# Design review: a minibinder against an archaeal DUF3795 domain-containing protein

Target sequence: MHRVPEHIKGQMGPCGIICADCDLGNGTVAETARRLKGYLTLYGVEEWARLLPGGDEIDFKALNEALSWLAEYMGCQGCERGGGPPDCPIRLCAREHGYELCSQCPELEDCTKFNWLGEYGDQLRRRLIKARGKSKEELLRELQGKR

Starting binder, 94 residues: SHREHVRLFIDFFFERYKDLDLLEKKDKLVHHMLHAQGVLSRAALKNPEKHARVRDEFTAMRHRLSSVKTDEDLKRFIELYLDMVADLAALVKQ

Co-folded model of the target and the binder:
Amino acid sequence: MHRVPEHIKGQMGPCGIICADCDLGNGTVAETARRLKGYLTLYGVEEWARLLPGGDEIDFKALNEALSWLAEYMGCQGCERGGGPPDCPIRLCAREHGYELCSQCPELEDCTKFNWLGEYGDQLRRRLIKARGKSKEELLRELQGKR
Amino acid sequence: SHREHVRLFIDFFFERYKDLDLLEKKDKLVHHMLHAQGVLSRAALKNPEKHARVRDEFTAMRHRLSSVKTDEDLKRFIELYLDMVADLAALVKQ
């Protein structure tokens, strides 16, 4: 059994969901909070807010603390690292069998463990069937290259 | 209010993903659902009945998503979805 490199393991779950397609997983939410906090400082917004409607009612200390919290904690580490639902049947099955991708499973074409994801689950399963023989790294490169 | 939250969610969702087709927008919503389910399931972890309720409601909602055929259908779906999330959030806090 070949170990998946750590930087790849966090970018795609065994079900083929790409973390880069999720704004929590790709860091967009955290980066947006960090950038907004920076702009509040850059433009000195707190100082002249009292000259604008409602600005004197804003608690900028609390706002900055909230933005710092979001910048530090608002992210998803990927389903291999504790993200997503704790009882995901796909992740649990792949972990039990040592698969890094469900494309490695001989039973994938008849697999019902994707059903809880509805139509999206069928989409993922079909994509993994087409990806048989590809590593997680190869599949990520192909899917991210299309973007 | 909850109704204002729903309106703001829909406005932001459609602006953020304005360049995506309907299927791609549905995929983004499924990612939101997986995150929300993860949060609520962990909050209900010590209560098997509440945990099962959270799991089953999100599964049913994802299956219902397949009947969405237009952006207008998706807006109505999002309203139902966010109502469900609010109800489940209240349930797990009890």

The site on this DUF3795 protein includes an acidic stretch around Asp21 and Asp23, a glycine-rich loop leading into Pro85 and Pro86, and a largely hydrophobic patch formed by Trp116, Leu117 and Tyr120. The binder lays helix 2 across these features, with helix 3 beside Trp116 and helix 1 reaching Asp23.

All structures and binding effects here are model predictions, and experiments could show something different. Each step is compared with the working design, the best one up to that point. Edited residues always belong to the binder.

## The acidic edges

Step 1 is Lys28His + Ser66Asp. Lys28, on helix 2, hydrogen bonds to the backbone of target Asp21, and Ser66, on helix 3, rests against target Glu119. The pair is predicted to outperform the starting binder and becomes the working design.

His28 only grazes Asp21, while Asp66 packs against target Gly118 and Glu119 and hydrogen bonds to the Glu119 backbone. That bond may outweigh both the neighbouring negative charges and the loss of binder Lys26's salt bridge to Glu119, but neither edit can be credited alone.

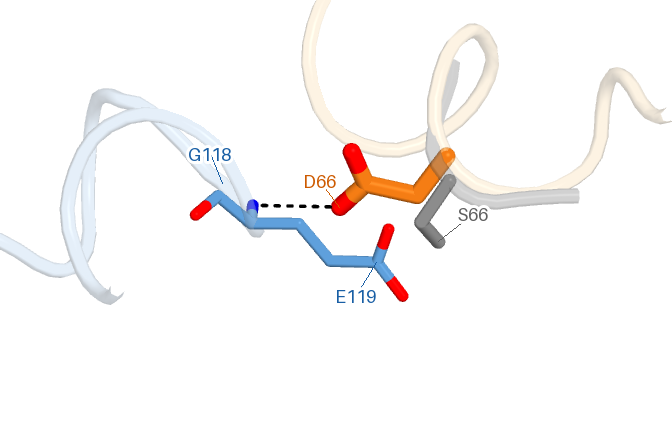
Ser66Asp beside target Gly118 and Glu119, with the old side chain in gray, the new one in orange and target residues in blue. The close-ups each come from a single predicted structure, whose polar contacts are dashed; the text counts only contacts that most of the models share.

## The middle of helix 2

Step 2 is Leu34Asn + His63Tyr. Leu34 sits among target Pro85, Trp116 and Leu117, and His63, on helix 3, hydrogen bonds to the backbone of target Asn115. The variant's predicted affinity falls sharply, and no reliable bound arrangement emerges. A polar amide plausibly suits this greasy spot poorly, though the tyrosine may contribute.

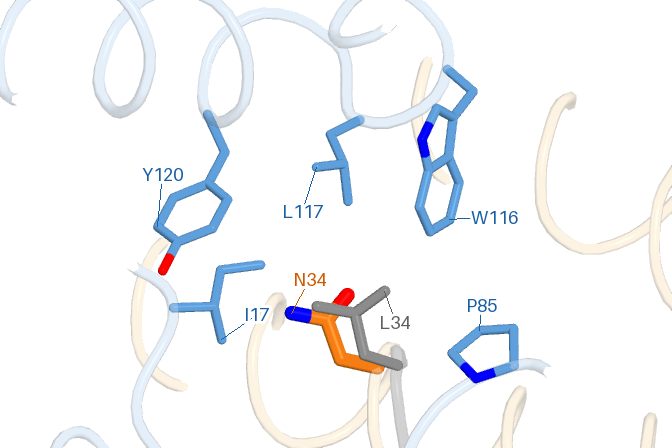
Leu34Asn with target Ile17, Pro85, Trp116, Leu117 and Tyr120.

Consider step 3, Leu34Lys + Gln37Met, which changes the same leucine and the glutamine one turn along, both in contact with target Pro85. It badly hurts predicted binding, and the binder's placement is again uncertain. Burying a lysine's charge among nonpolar groups is a likely cost, but the methionine's share is unknown.

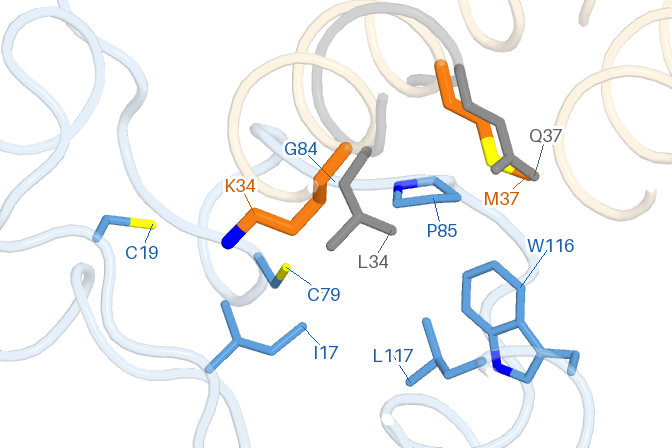
Leu34Lys + Gln37Met with nearby target residues, including Pro85, Trp116 and Leu117.

Step 4 makes Leu34Met alone, again at the contact with target Pro85, Trp116 and Leu117. It is predicted to underperform the working design. Methionine reaches the same residues, while binder Arg62 loses its hydrogen bond to the Trp116 backbone. Hydrophobicity alone seems insufficient: branched leucine may fit better than a longer, more flexible chain.

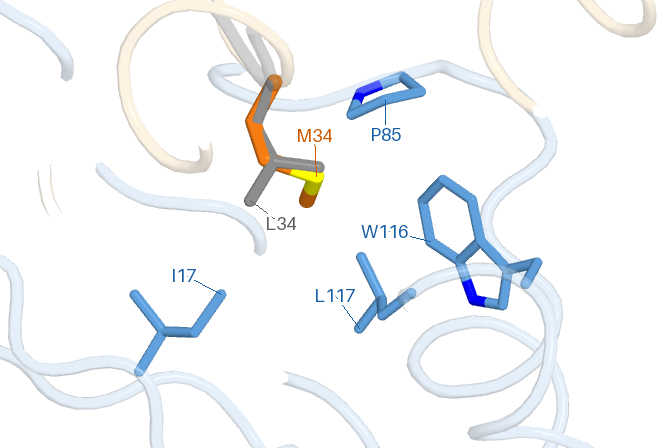
Leu34Met with target Ile17, Pro85, Trp116 and Leu117.

## Along the glycine and proline loop

Step 5 is Gln37Arg + Arg42Gln. Gln37 lies against target Pro85, while Arg42 hydrogen bonds to the backbone of target Gly82 and Gly84 and touches Pro86. Predicted affinity decreases greatly.

Arg37 keeps Pro85, reaches Trp116 and forms a salt bridge with target Asp87, but Gln42 merely brushes Pro86. Binder Leu34 loses Leu117, and binder Arg62 leaves Trp116 while gaining a hydrogen bond to the Leu117 backbone. The new salt bridge apparently cannot pay for the lost loop bonds and rearranged packing.

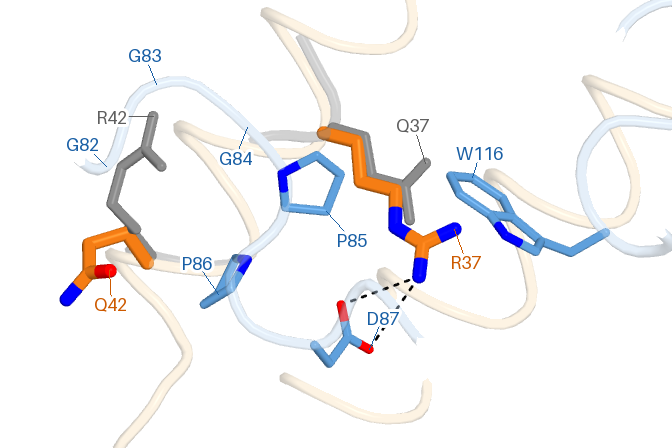
Gln37Arg + Arg42Gln with target Gly82 through Asp87 and Trp116.

Step 6 turns to Gln37Phe, replacing only the glutamine against target Pro85. It hurts predicted binding. The ring touches both Pro85 and Trp116, but binder Leu34 loses Pro85 and Leu117, and binder His31 loses its hydrogen bond to target Tyr120. Although helix 3 picks up contacts, a side chain pressing on Trp116 from here may unseat helix 2.

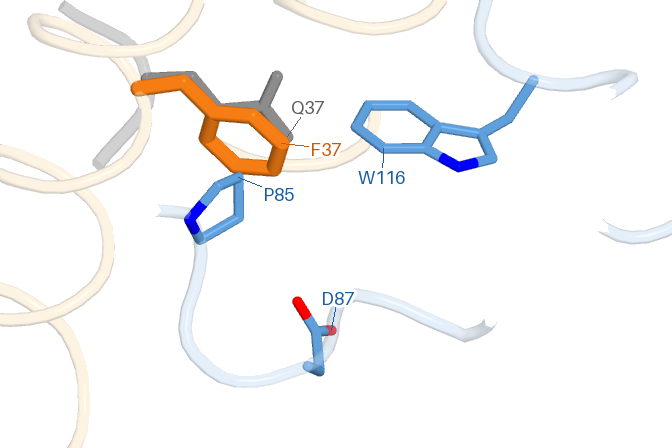
Gln37Phe with target Pro85, Asp87 and Trp116.

Step 7 is His31Phe + Gln37Leu. His31 packs against and hydrogen bonds to target Tyr120, and Gln37 contacts Pro85. The set is predicted to fall far behind the working design.

Phe31 lies against target Ile17, Asp21 and Cys22, away from Tyr120. Leu37 touches Pro85 and Trp116, and Leu34 again loses Pro85 and Leu117. The resemblance to step 6 suggests the same crowding, perhaps compounded by removing histidine's polar ring.

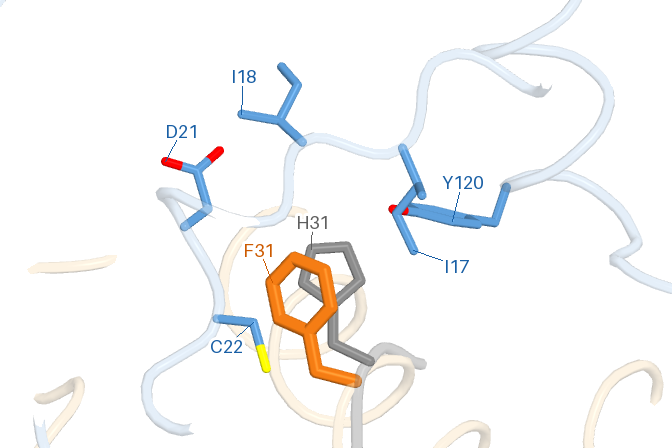
His31Phe with target Ile17, Ile18, Asp21, Cys22 and Tyr120.

## Around Trp116 and Tyr120

Step 8 is Leu34Glu + Arg55Leu. Leu34 contacts target Pro85, Trp116 and Leu117, whereas Arg55, on helix 3, has only a marginal contact with target Asp87. Predicted affinity drops steeply, with no dependable model of the complex. A carboxylate is costly to strip of water, so Glu34 is the likelier cause, though removing a positive charge near Asp87 could also matter.

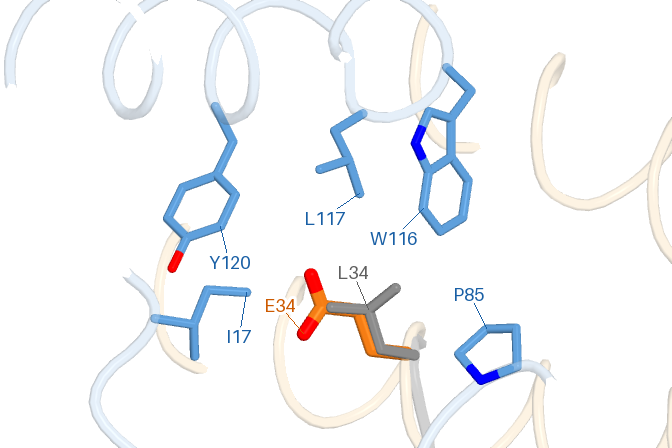
Leu34Glu laid onto the earlier design's pose, with target Ile17, Pro85, Trp116, Leu117 and Tyr120.

Now take step 9, Arg62Tyr. This helix 3 arginine lies along target Trp116 and Leu117 and hydrogen bonds to the Trp116 backbone. The edit helps predicted binding and joins the working design.

Tyr62 keeps both packing partners without the hydrogen bond. Binder His28, His31 and His63 gain contacts with target Asp21, Ile17 and Gly118 respectively, while Leu34 gives up Leu117. A rigid, uncharged ring probably covers this hydrophobic surface better than arginine does.

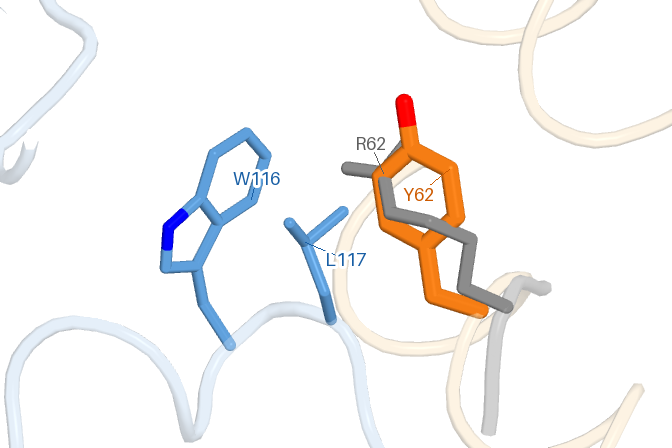
Arg62Tyr with target Trp116 and Leu117.

Step 10 is Asp27Asn, at a helix 2 position resting against target Tyr120. It is predicted to roughly match the working design and is not kept. Asn27 retains Tyr120 and adds a hydrogen bond to target Gln123, while binder His63 loses Gly118. The acid's charge seems dispensable, and the new bond may do little more than replace one to water.

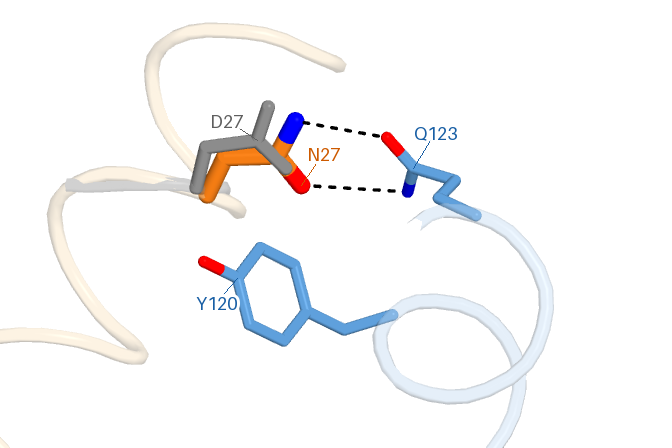
Asp27Asn with target Tyr120 and Gln123.

Step 11 is Ala36Ile + Thr59Ile. Ala36, on helix 2, has no consistent target contact, and Thr59, on helix 3, touches target Trp116. Predicted affinity increases, and both edits are carried forward.

Ile59 packs against Trp116, Ile36 stays clear of the target, and His63 loses Gly118. Exchanging a hydroxyl for hydrocarbon beside the tryptophan ring is a reasonable explanation, but Ile36 could also act through the binder's own fold.

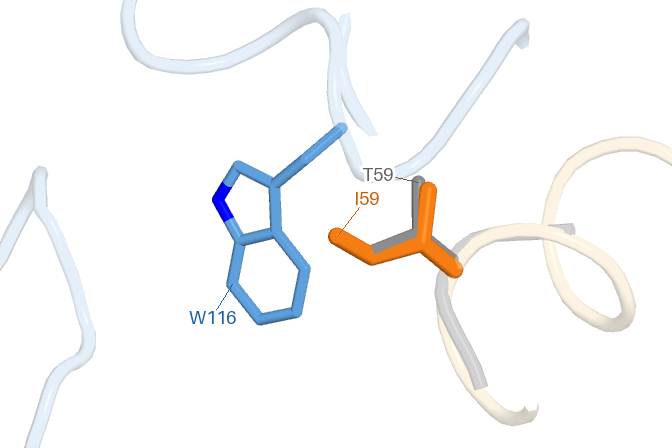
Thr59Ile with target Trp116.

Next is step 12, Asp27Val + His31Phe. In the working design, Asp27 packs against and hydrogen bonds to target Tyr120, close to the like charge of Asp21, and His31 contacts target Ile17 and Cys22. The pair severely hurts predicted binding, leaving no trustworthy placement. This partly polar region may need hydrogen-bonding side chains. Both variants containing Phe31 fare badly, although neither isolates it.

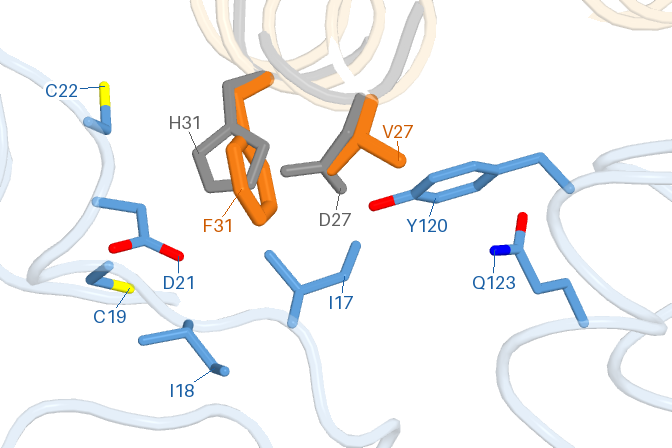
His31Phe + Asp27Val laid onto the earlier design's pose, with target residues including Ile17, Asp21, Cys22, Tyr120 and Gln123.

Step 13 is Leu23Ala + Leu34Ala. Leu23, early in helix 2, skims target Gln123, and Leu34 packs against Pro85 and Trp116. The set is predicted to underperform the working design.

Ala23 makes no lasting contact, Ala34 scarcely reaches Pro85, and binder His28 loses Asp21. Alanine probably leaves the space at position 34 underfilled. The setback is milder than in the variants with polar residues there, though their accompanying edits and backgrounds differ.

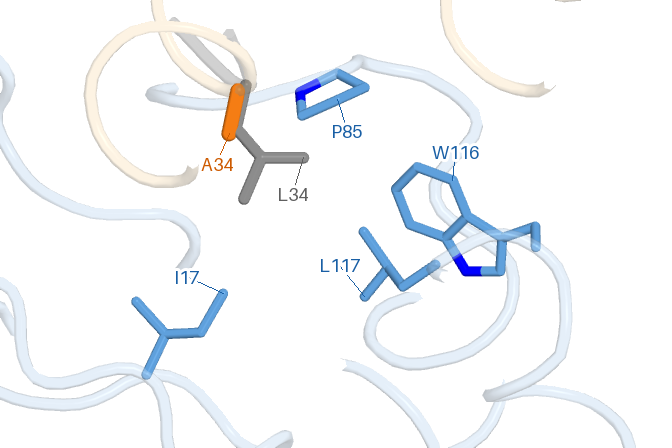
Leu34Ala with target Ile17, Pro85, Trp116 and Leu117.

## The flanks of the central patch

Step 14 is His28Lys + Tyr62Arg, restoring two starting residues. His28 touches target Asp21, and Tyr62 covers Trp116 and Leu117. Predicted affinity decreases.

Lys28 and Arg62 recover their hydrogen bonds to the Asp21 and Trp116 backbones. Binder His31 regains Tyr120 and Leu34 regains Leu117, while Asp27 loses its bond to Tyr120. Restored contacts need not mean a better design. Losing the tyrosine ring would fit step 9, leaving the role of position 28 unresolved.

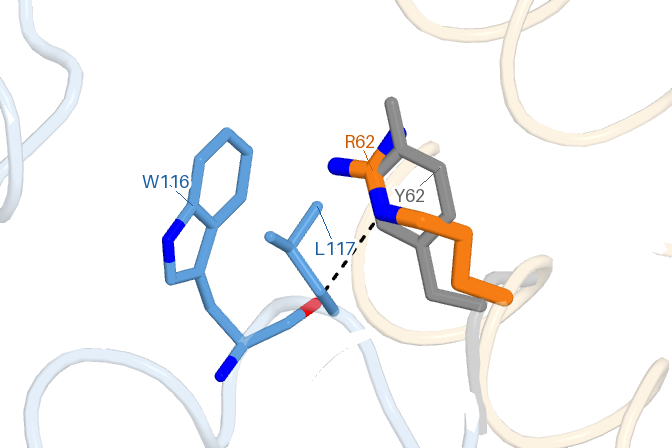
Tyr62Arg with target Trp116 and Leu117.

Consider step 15, Ile59Trp + His63Lys. Ile59 rests on target Trp116, and His63 hydrogen bonds to the Asn115 backbone. Predicted binding is essentially unchanged, so the working design stands. Trp59 touches target Pro89 as well as Trp116, and Lys63 exchanges the hydrogen bond for packing against Trp116. This flank may be tolerant, or a gain and a loss may cancel.

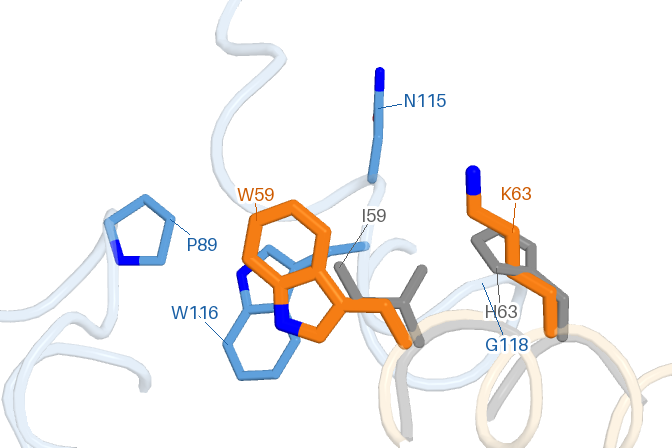
Ile59Trp + His63Lys with target Pro89, Asn115, Trp116 and Gly118.

Step 16 is His35Trp + Arg42Gln. His35, on helix 2, contacts target Leu24, and Arg42 hydrogen bonds to the backbone of Gly82 and Gly84. The pair is predicted to perform about as well as the working design and is not adopted.

Trp35 spans target Leu24 and Cys76, Gln42 only brushes Pro86, and binder His63 regains Gly118. The larger ring may offset the lost loop bonds, or those bonds may matter little. Either way, Arg42Gln need not be damaging, which casts suspicion on Arg37 in step 5.

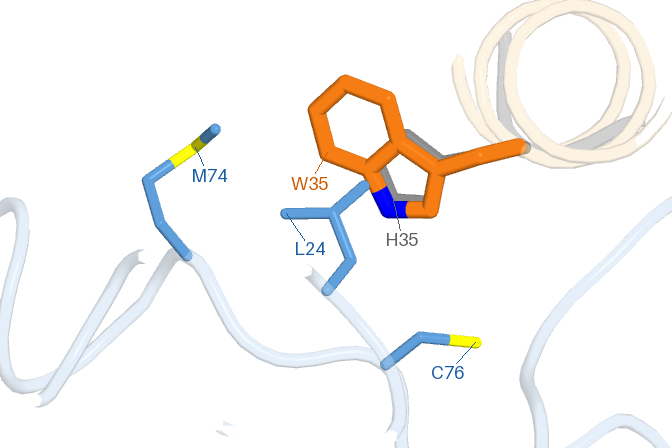
His35Trp with target Leu24, Met74 and Cys76.

## The resulting interface

The best design is the one from step 11, carrying Lys28His + Ala36Ile + Thr59Ile + Arg62Tyr + Ser66Asp. Its interface is modelled with confidence, and it is predicted to bind far better than the starting binder.

Final sequence: SHREHVRLFIDFFFERYKDLDLLEKKDHLVHHMLHIQGVLSRAALKNPEKHARVRDEFIAMYHRLDSVKTDEDLKRFIELYLDMVADLAALVKQ

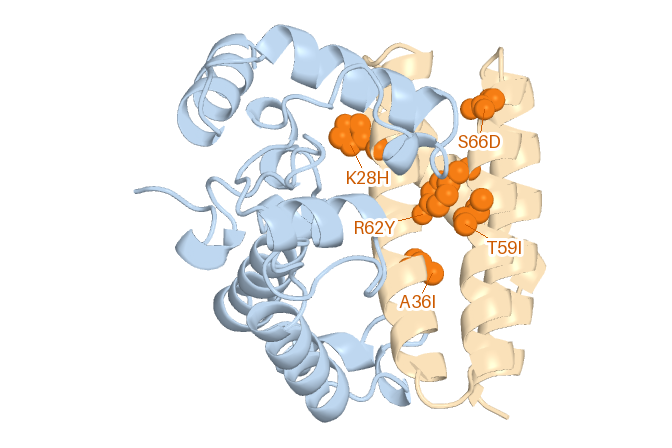
The whole final complex, with the target in pale blue, the binder in pale orange and side chains that differ from the start as orange spheres.

The predictions favor hydrophobic cover for target Pro85, Trp116 and Leu117. Binder position 34 does best with leucine, and position 62 prefers tyrosine to arginine, the only gain traced to a single edit. Ile59 suits Trp116, though it arrives together with Ile36, and tryptophan at 59 is tolerated alongside Lys63.

Around this core, the predictions favor polar residues: Gln37 against target Pro85, His31 by Ile17 and Cys22, and aspartate or asparagine at 27 beside Tyr120. His28 and Asp66 are supported as a pair at the acidic edges. Binder Arg16 retains its salt bridge to target Asp23 but is untested, while positions 35, 42 and 63 accept some paired changes without gain.

The computed results argue against polar, charged or undersized residues at 34, side chains at 37 that push toward Trp116, and phenylalanine at 31, with the caution that most of this evidence comes from paired edits. An added hydrogen bond or salt bridge is not enough to improve predicted binding, so each is best judged alongside its effect on the central packing.